Student: The target is an HTH marR-type domain-containing protein.

Target sequence: MMTDMTKTTAYLINESLDRLCQKAEQQREFLLSPSQDNLTTTQGHILMLLAEQPMQTNAQLADGLNLSRAAVTKAIKGLQRDDDNGCYLETVMDQHDGRVVRFQLTEQGQLHAQAHLQQHQATLQIYQELLKDYSEPEQQVIKSFMEQLMMKLEA

Starting minibinder sequence: SSEREAEFRFRKKKAFLRFLARLLRIYGNSDSMSPVQFDRAIRDAVDDFYDRLEEIREEYRRQ

Here is the predicted structure of the unmutated complex.
Amino acid sequence: MMTDMTKTTAYLINESLDRLCQKAEQQREFLLSPSQDNLTTTQGHILMLLAEQPMQTNAQLADGLNLSRAAVTKAIKGLQRDDDNGCYLETVMDQHDGRVVRFQLTEQGQLHAQAHLQQHQATLQIYQELLKDYSEPEQQVIKSFMEQLMMKLEA
Amino acid sequence: SSEREAEFRFRKKKAFLRFLARLLRIYGNSDSMSPVQFDRAIRDAVDDFYDRLEEIREEYRRQ
């Protein structure tokens, strides 16, 4: 049975989705915060891999990114350039074979790995702040509704 | 015409909803992903959404 509140809530949901779509269309930054560094996505991913597991080789990084070693070498060169932003990686010789080159993050590299991961989280912070005003059972209802809505609209 | 314009807005909204559904699946699987896999999946979803919007705009301009 449909109430007046149900009808007005359905209308609000539809209008809110229209407005969100228009905002996303107009501003990519709404969905993905702009980077404050000039790193490529590949370079950002190298920093993130090394933050998770330091002391990786070029081959290990290439495998982790599903890229050629040449592409990783090129990206690493950009990360090691001494410019105004500083160097993000340092080269370390392997403990057992001094001819094997490994990489680890500098302090600046650690900061930028974290910043790169957080680019796509800007709008989540807004949602998280809104959800703090709701109890856990209320949040579960919201979650369930959104999951069902997406399943119905995707079909 | 208004029908043509309504179809255009509907197609963009459908693309946006499909994008949101894709995000939901990525977030729902995030515990099984590395940070790099997660970041890549999100960025790919965003890029594919804007590619789809440009396709819709091109088709609209040709009508």
């Amino acid at each position: 049975m449909m109430t007046d509140m149900t009808k007005t809530t359905a209308y609000l949901i539809n209008e809110s989705l229209d407005r969100l779509c228009q905002k996303a269309e107009q501003q990519r930054e709404f969905l993905l915060s702009p980077s404050q560094d000039n790193l490529t996505t590949t370079q950002g991913h190298i920093l993130m891999l090394l933050a998770e597991q330091p002391m990786q080789t070029n081959a290990q990084l290439a495998d982790g990114l599903n890229l050629s070693r040449a592409a990783v070498t090129k990206a690493i060169k950009g990360l090691q350039r001494d410019d105004d932003n500083g160097c993000y990686l340092e080269t370390v010789m392997d403990q057992h074979d001094g001819r094997v080159v490994r990489f680890q993050l500098t302090e600046q590299g650690q900061l930028h790995a974290q910043a790169h991961l957080q680019q796509h989280q800007a709008t989540l912070q807004i949602y998280q702040e809104l959800l703090k005003d709701y109890s856990e059972p209320e949040q579960q209802v919201i979650k369930s509704f959104m999951e069902q809505l997406m399943m119905k609209l995707e079909a | 015409s208004s029908e043509r314009e309504a179809e255009f807005r509907f197609r963009k909204k459908k693309a946006f909803l499909r994008f949101l559904a894709r995000l939901l699946r990525i977030y729902g699987n995030s515990d099984s992903m590395s940070p790099v896999q997660f970041d890549r999946a999100i960025r790919d979803a965003v890029d594919d959404f804007y590619d789809r919007l440009e396709e819709i705009r091109e088709e609209y301009r040709r009508q």

Tutor: Every structure and effect here is a computed prediction, with no binding measurements behind it.

Student: Take V36->L with I42->K in the binder's second helix. V36 rests against target H45, M48 and L49, and I42 against H120. Agree or disagree: this variant is expected to bind better than the start.

Tutor: Disagree; predicted binding is far worse. The variant has no reliable placement, so its contacts are unknown. Leucine may fit poorly, or lysine may bring charge where nonpolar packing is needed. The start remains the current lead.

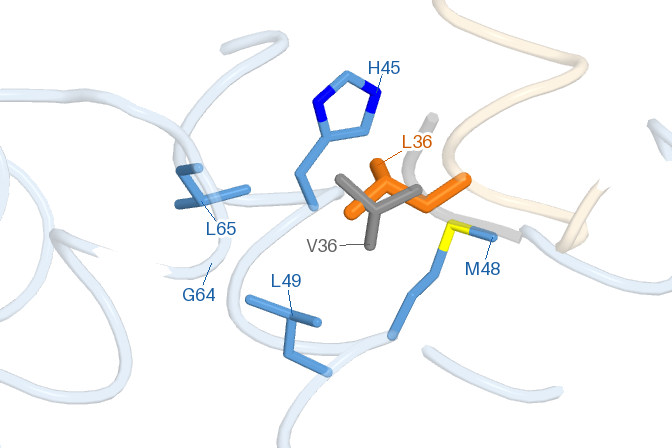
V36->L near target H45, M48 and L49, with the old side chain gray, the new one orange and target residues blue. The close-ups each come from a single predicted structure, whose polar contacts are dashed; the text goes by what most predictions agree on, which may be fewer bonds.

Student: How does L24->F with R40->M change predicted binding? L24, in the first helix, touches target M150. R40, in the second, touches H45 and L65 and hydrogen-bonds to the L65 backbone.

Tutor: It boosts predicted binding, making this the current lead. F24 spans target M146, E147 and M150, while M40 meets H45 and L49 and bonds to H45 through its backbone. The ring plausibly covers the target methionines better, though either mutation could be responsible.

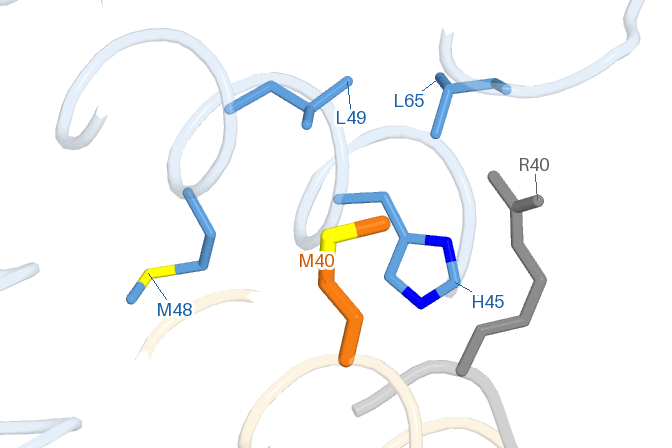
R40->M beside target H45, L49 and L65.

Student: Rank P35->Y with Y50->F, both in the second helix, against the current lead. P35 grazes target L117; Y50 touches A24 and R28 and hydrogen-bonds to the A24 backbone.

Tutor: The current lead is predicted to bind more strongly. Y35 reaches target M48, H116, L117 and H120, bonding to H116. F50 touches R28 and L31 but has no hydroxyl for the backbone bond, a loss that may outweigh the added packing.

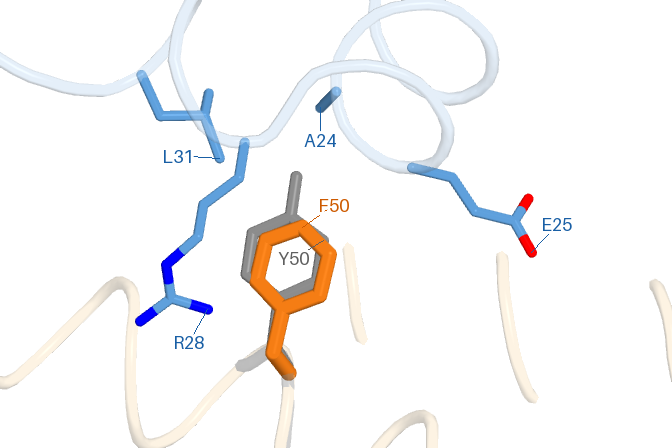
Y50->F near target A24, R28 and L31, with the old binder overlaid on the new pose.

Student: Is combining L20->M, I26->V and Y50->F expected to increase affinity? In the first helix, binder L20 grazes target L17 and M150, and I26 has no steady contact. Y50 bonds to target A24.

Tutor: No, a decrease is expected. M20 settles against target L17 and M150, V26 remains uninvolved, and F50 touches R28 and L31. The missing hydroxyl is again a suspect.

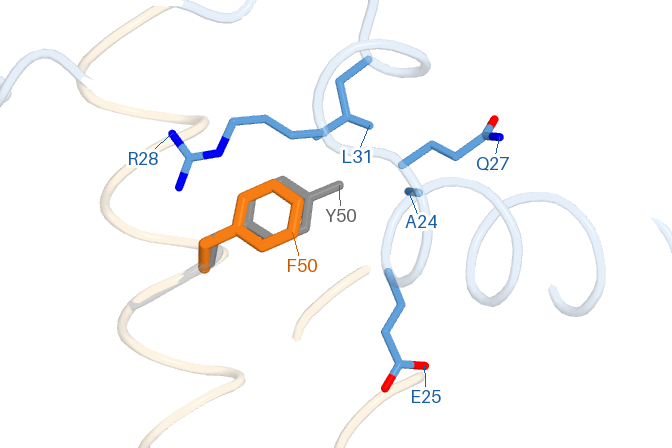
Y50->F beside target A24, R28 and L31.

Student: Suppose I claim that L20->M with Y27->H beats the current lead. Binder L20 lightly touches target L17 and M150, and Y27, on the same helix, lies against L124. Do you agree?

Tutor: I disagree; it is predicted to bind worse. M20 only brushes target M150, and H27 only brushes L124. The smaller, more polar histidine may cover that leucine less well.

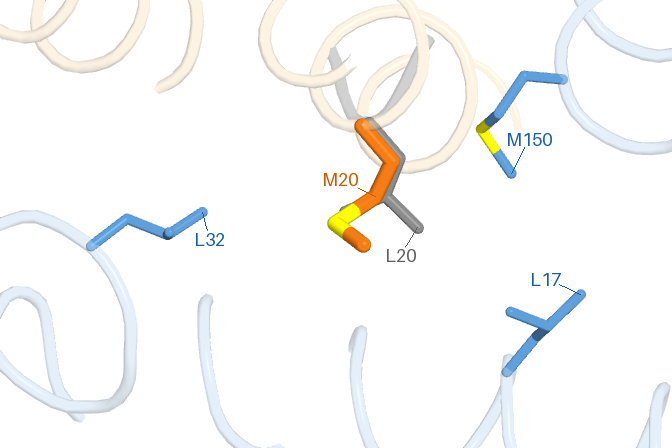
L20->M near target L17, L32 and M150.

Student: Briefly, what does A21->N with R43->T do? A21, in the first helix, touches target E154. R43, in the second, forms a salt bridge with target D37, touches T41 and G44, and hydrogen-bonds to H116.

Tutor: It erodes modelled binding. N21 adds a hydrogen bond to target E154, but T43 trades arginine's contacts for packing against H45. Threonine probably lacks the reach and charge to replace them.

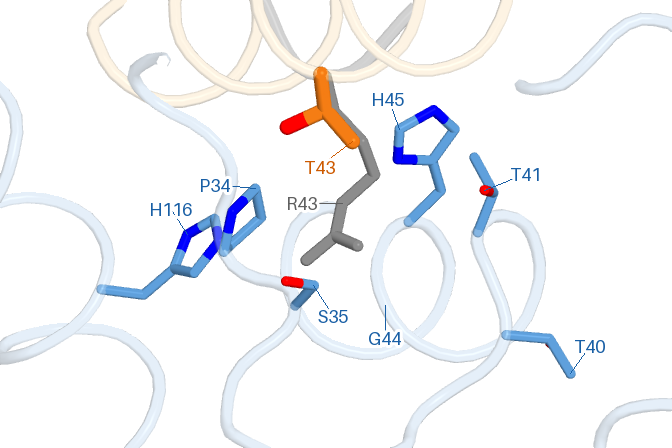
R43->T among target T41, G44, H45 and H116.

Student: Which is predicted to bind more strongly, the current lead or a variant with K13->R, Y27->V and F38->L? K13, in the first helix, hydrogen-bonds to target N14 and pairs with D18. Y27 touches L124, and F38, in the second helix, touches H120.

Tutor: The current lead, by a wide predicted margin. R13 keeps both polar interactions, whereas V27 and L38 have no steady target contact. That suggests the smaller side chains cannot span the gaps the rings fill.

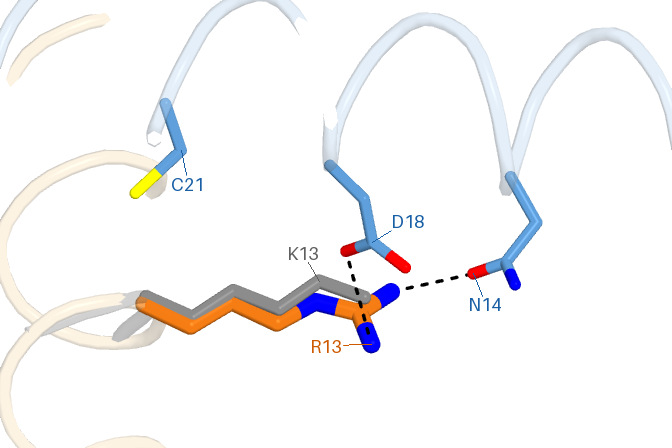
K13->R beside target N14, D18 and C21.

Student: Are A21->P, I26->V and P35->Y together expected to raise affinity? A21 touches target E154, I26 has no steady partner, and P35 grazes L117.

Tutor: Yes, an increase is expected, and all three join the current lead. P21 contacts target M150, L153 and E154, while V26 stays uninvolved. Y35 lies against M48, H116, L117 and H120, hydrogen-bonding to H116 and, through its backbone, to E52. Tyrosine seems to fill unused space, and proline may add nonpolar packing despite its tendency to disturb helices. Their contributions cannot be separated.

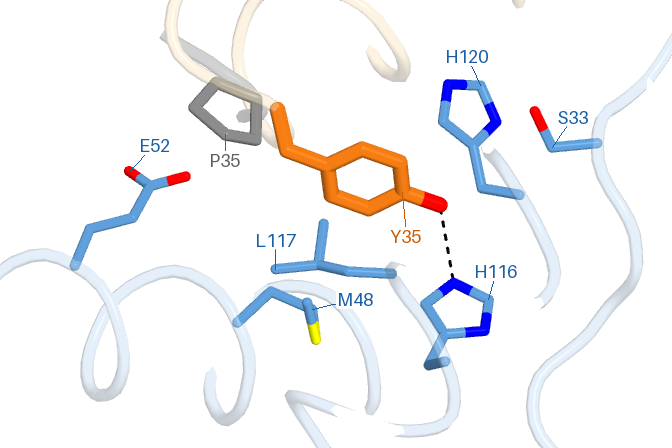
P35->Y among target M48, E52, H116, L117 and H120, with the old binder overlaid on the new pose.

Student: Agree or disagree: F19->Y with Y50->F is predicted to make a better binder. F19, in the first helix, touches target L31. Y50 now bonds to the backbone of A24, E25 and R28 and leans on R28.

Tutor: Disagree; computed binding is far worse. Y19 still touches target L31, and F50 rests against E25 and R28 without those bonds. Losing them is a likely cost, and a new hydroxyl near L31 may be another.

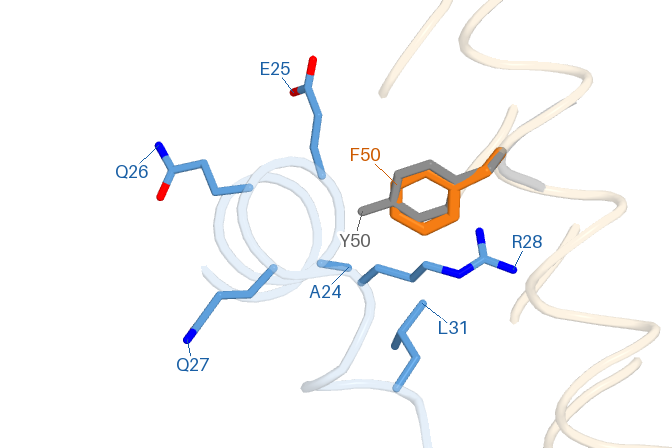
Y50->F beside target A24, E25 and R28.

Student: Explain the effect of L20->M with R43->I. Binder L20 grazes target L17, M150 and L153, and R43 now lies against L32 and T41.

Tutor: It sharply erodes predicted binding. M20 engages those same three residues more fully, and I43 shifts to target H116. Binder F24 loses M146, and Y35 loses M48 and its E52 bond, so local gains may come at the expense of the wider fit.

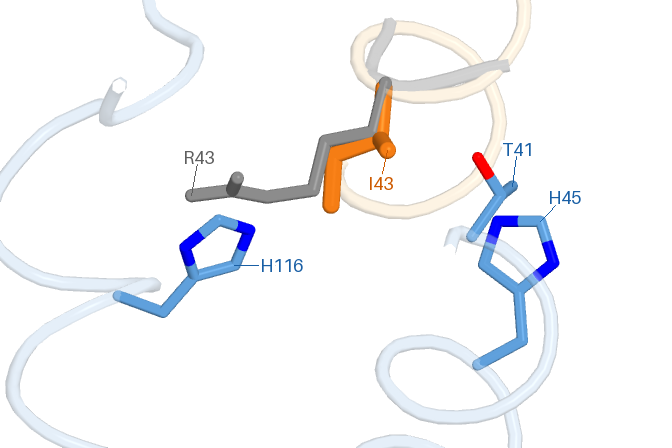
R43->I near target T41, H45 and H116, with the old binder overlaid on the new pose.

Student: How does F19->Y with L20->M rank against the current lead? Binder F19 rests on target L31, and its neighbor L20 skims target L17, M150 and L153.

Tutor: The current lead is predicted to be much stronger. Y19 keeps target L31 and M20 meets M150, but binder Y35 loses M48 and its bonds to E52 and H116. The local contacts explain little; these mutations may alter how the whole binder sits.

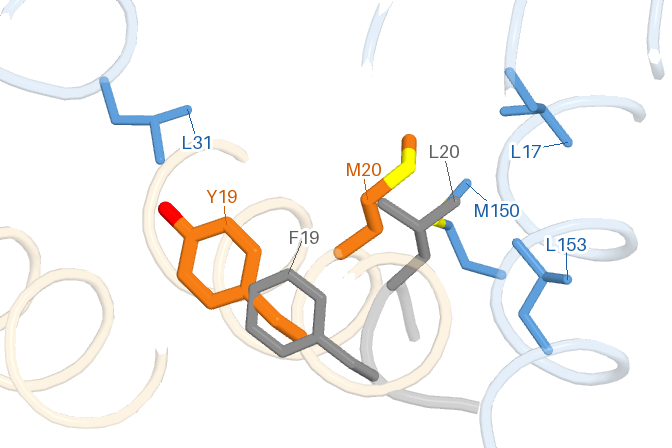
L20->M and F19->Y near target L17, L31, M150 and L153.

Student: Is higher affinity expected from S34->R with M40->Y? S34, in the binder's loop, hardly reaches target E52, and M40 now touches L65.

Tutor: No, the prediction is a decrease. R34 forms a salt bridge with target E52, and Y40 touches H45 and L65, bonding to the L65 backbone. Those gains do not explain the result, though binder Y35 losing L117 and V36 losing M48 might.

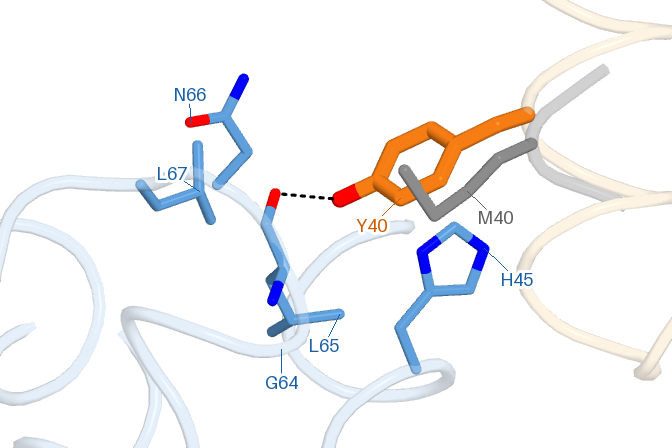
M40->Y beside target H45, G64 and L65.

Student: Consider the claim that L20->M, R43->I and Y50->F together improve predicted binding. Binder L20 skims target L17, M150 and L153, R43 touches L32 and T41, and Y50 bonds to the backbone around E25. Agree?

Tutor: No, modelled binding is far worse. M20 meets target L17 and M150, I43 meets H45 and H116, and F50 keeps only R28. Positions 50 and 35 both lose their hydrogen bonds, which the added nonpolar contact apparently cannot replace.

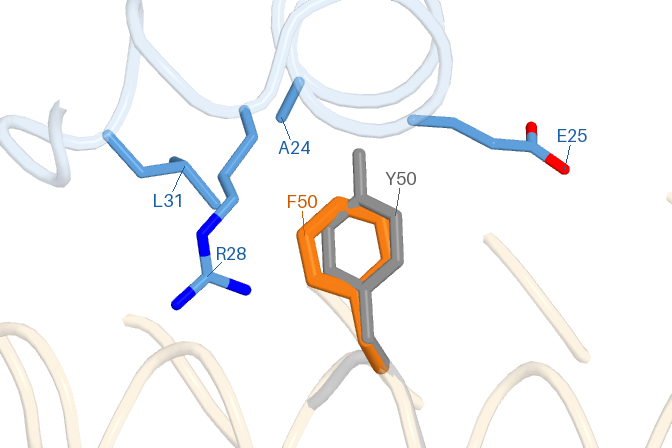
Y50->F near target A24, E25 and R28, with the old binder overlaid on the new pose.

Student: What happens to modelled binding with R43->Q and Y50->G? R43 rests against target L32 and T41, while Y50 supplies backbone bonds and packing at R28.

Tutor: It falls steeply in the prediction. Q43 keeps target T41, G50 scarcely reaches R28, and binder D47 loses its salt bridge to R28. Glycine removes both ring and hydroxyl and may also loosen the helix.

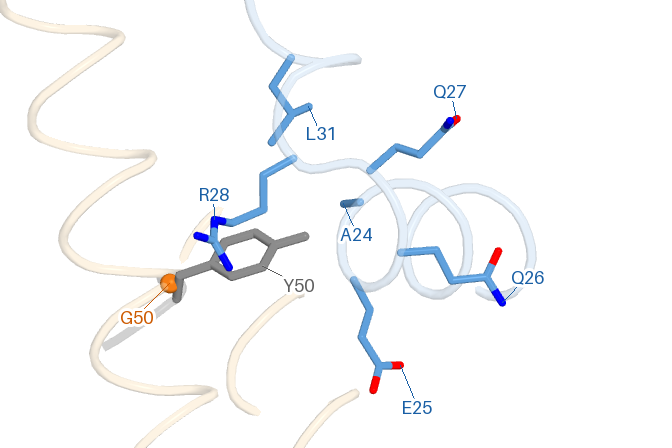
Y50->G beside target A24, E25 and R28.

Student: Rank R43->Q with D47->E against the current lead. R43 touches target L32 and T41, and D47, one helical turn along, pairs with R28.

Tutor: The current lead has the stronger predicted binding. Both new side chains only brush those partners, and the salt bridge disappears. Glutamate keeps the charge, but its extra length may spoil the geometry.

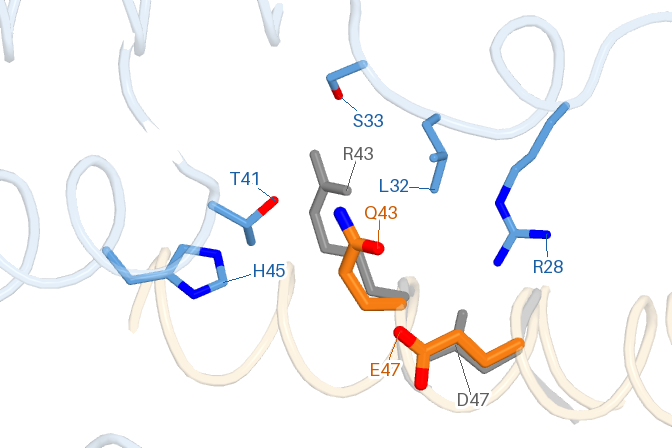
R43->Q and D47->E near target R28, L32 and T41.

Student: Is a gain expected from P21->I, F24->M and V46->D? P21 touches target M150, L153 and E154; F24 covers M146, E147 and M150; and V46, in the second helix, meets R28, L31 and L32.

Tutor: No, a large loss is expected. I21 loses target L153, and M24 keeps only M150. D46 sits against L32 and the negatively charged E29. Charge repulsion and thinner nonpolar packing could both contribute.

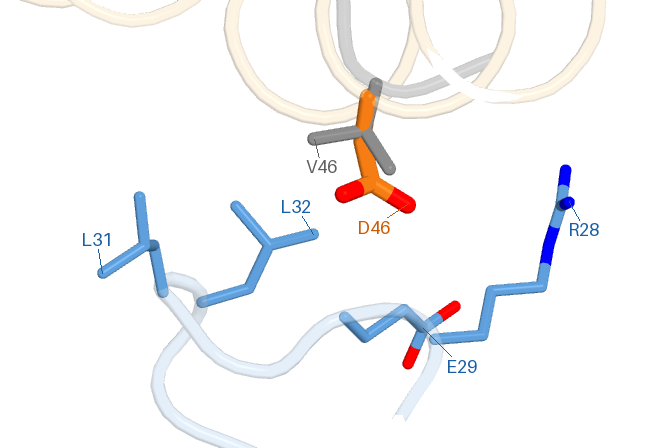
V46->D among target R28, E29, L31 and L32.

Student: Agree or disagree: Y35->M with R43->N outperforms the current lead. Y35 contacts target M48, E52, H116, L117 and H120, and R43 touches L32 and T41.

Tutor: Disagree; predicted binding is much weaker. N43 hydrogen-bonds to target H116, but M35 merely grazes L117, and binder V36 loses H45 and L49. A flexible methionine probably cannot replace tyrosine's broad ring and hydroxyl.

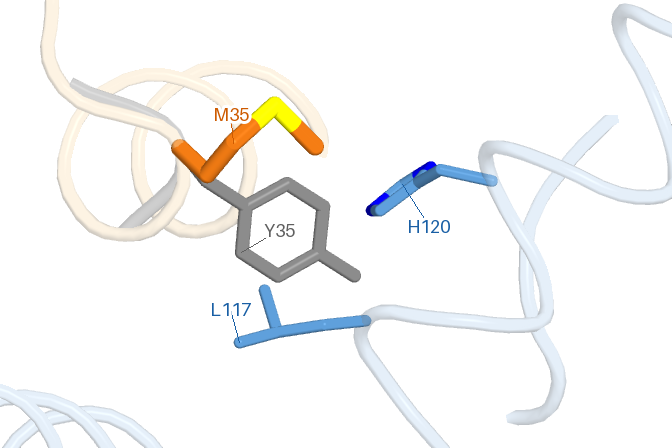
Y35->M near target L117 and H120, with the old binder overlaid on the new pose.

Student: Which design comes out best overall?

Tutor: The one carrying A21->P, L24->F, I26->V, P35->Y and R40->M. It is predicted to bind far better than the start, with a confidently modelled interface.

Its sequence: SSEREAEFRFRKKKAFLRFLPRLFRVYGNSDSMSYVQFDMAIRDAVDDFYDRLEEIREEYRRQ

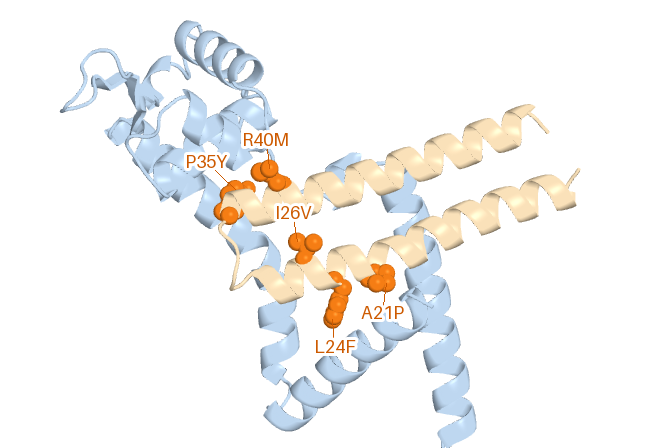
The final complex, with the target pale blue, the binder pale orange and side chains that differ from the start as orange spheres.

Student: What does this target want from a binder?

Tutor: The predictions favor two helices with broad nonpolar packing and well-placed polar groups, although every variant combines mutations, so individual preferences are inferences. On the first helix, they favor compact P21 and aromatic F24 around target M150. Binder F16 covers target L20, C21 and A24, binder L17 meets target L17 and L153, and F19 meets L31. Positive K12, K13 and R25 pair with target E25, D18 and E154, respectively.

On the second helix, they favor tyrosine at 35 between target M48 and the H116 to H120 stretch, and tyrosine at 50, whose hydroxyl reaches the target backbone around E25. Nonpolar V36, F38, M40 and V46 cover target L49, H120, L65 and L31, respectively. A long arginine suits position 43, while binder D39 bonds to target H45, D47 pairs with R28, and R57 with E25.

The predictions disfavor variants that remove the hydroxyl at binder position 50, replace R43, shrink the interface rings, introduce M20 or Y19, or put charge at 42 or 46. Added contacts alone are a poor guide, because a larger side chain can gain neighbors while the rest of the interface loses them.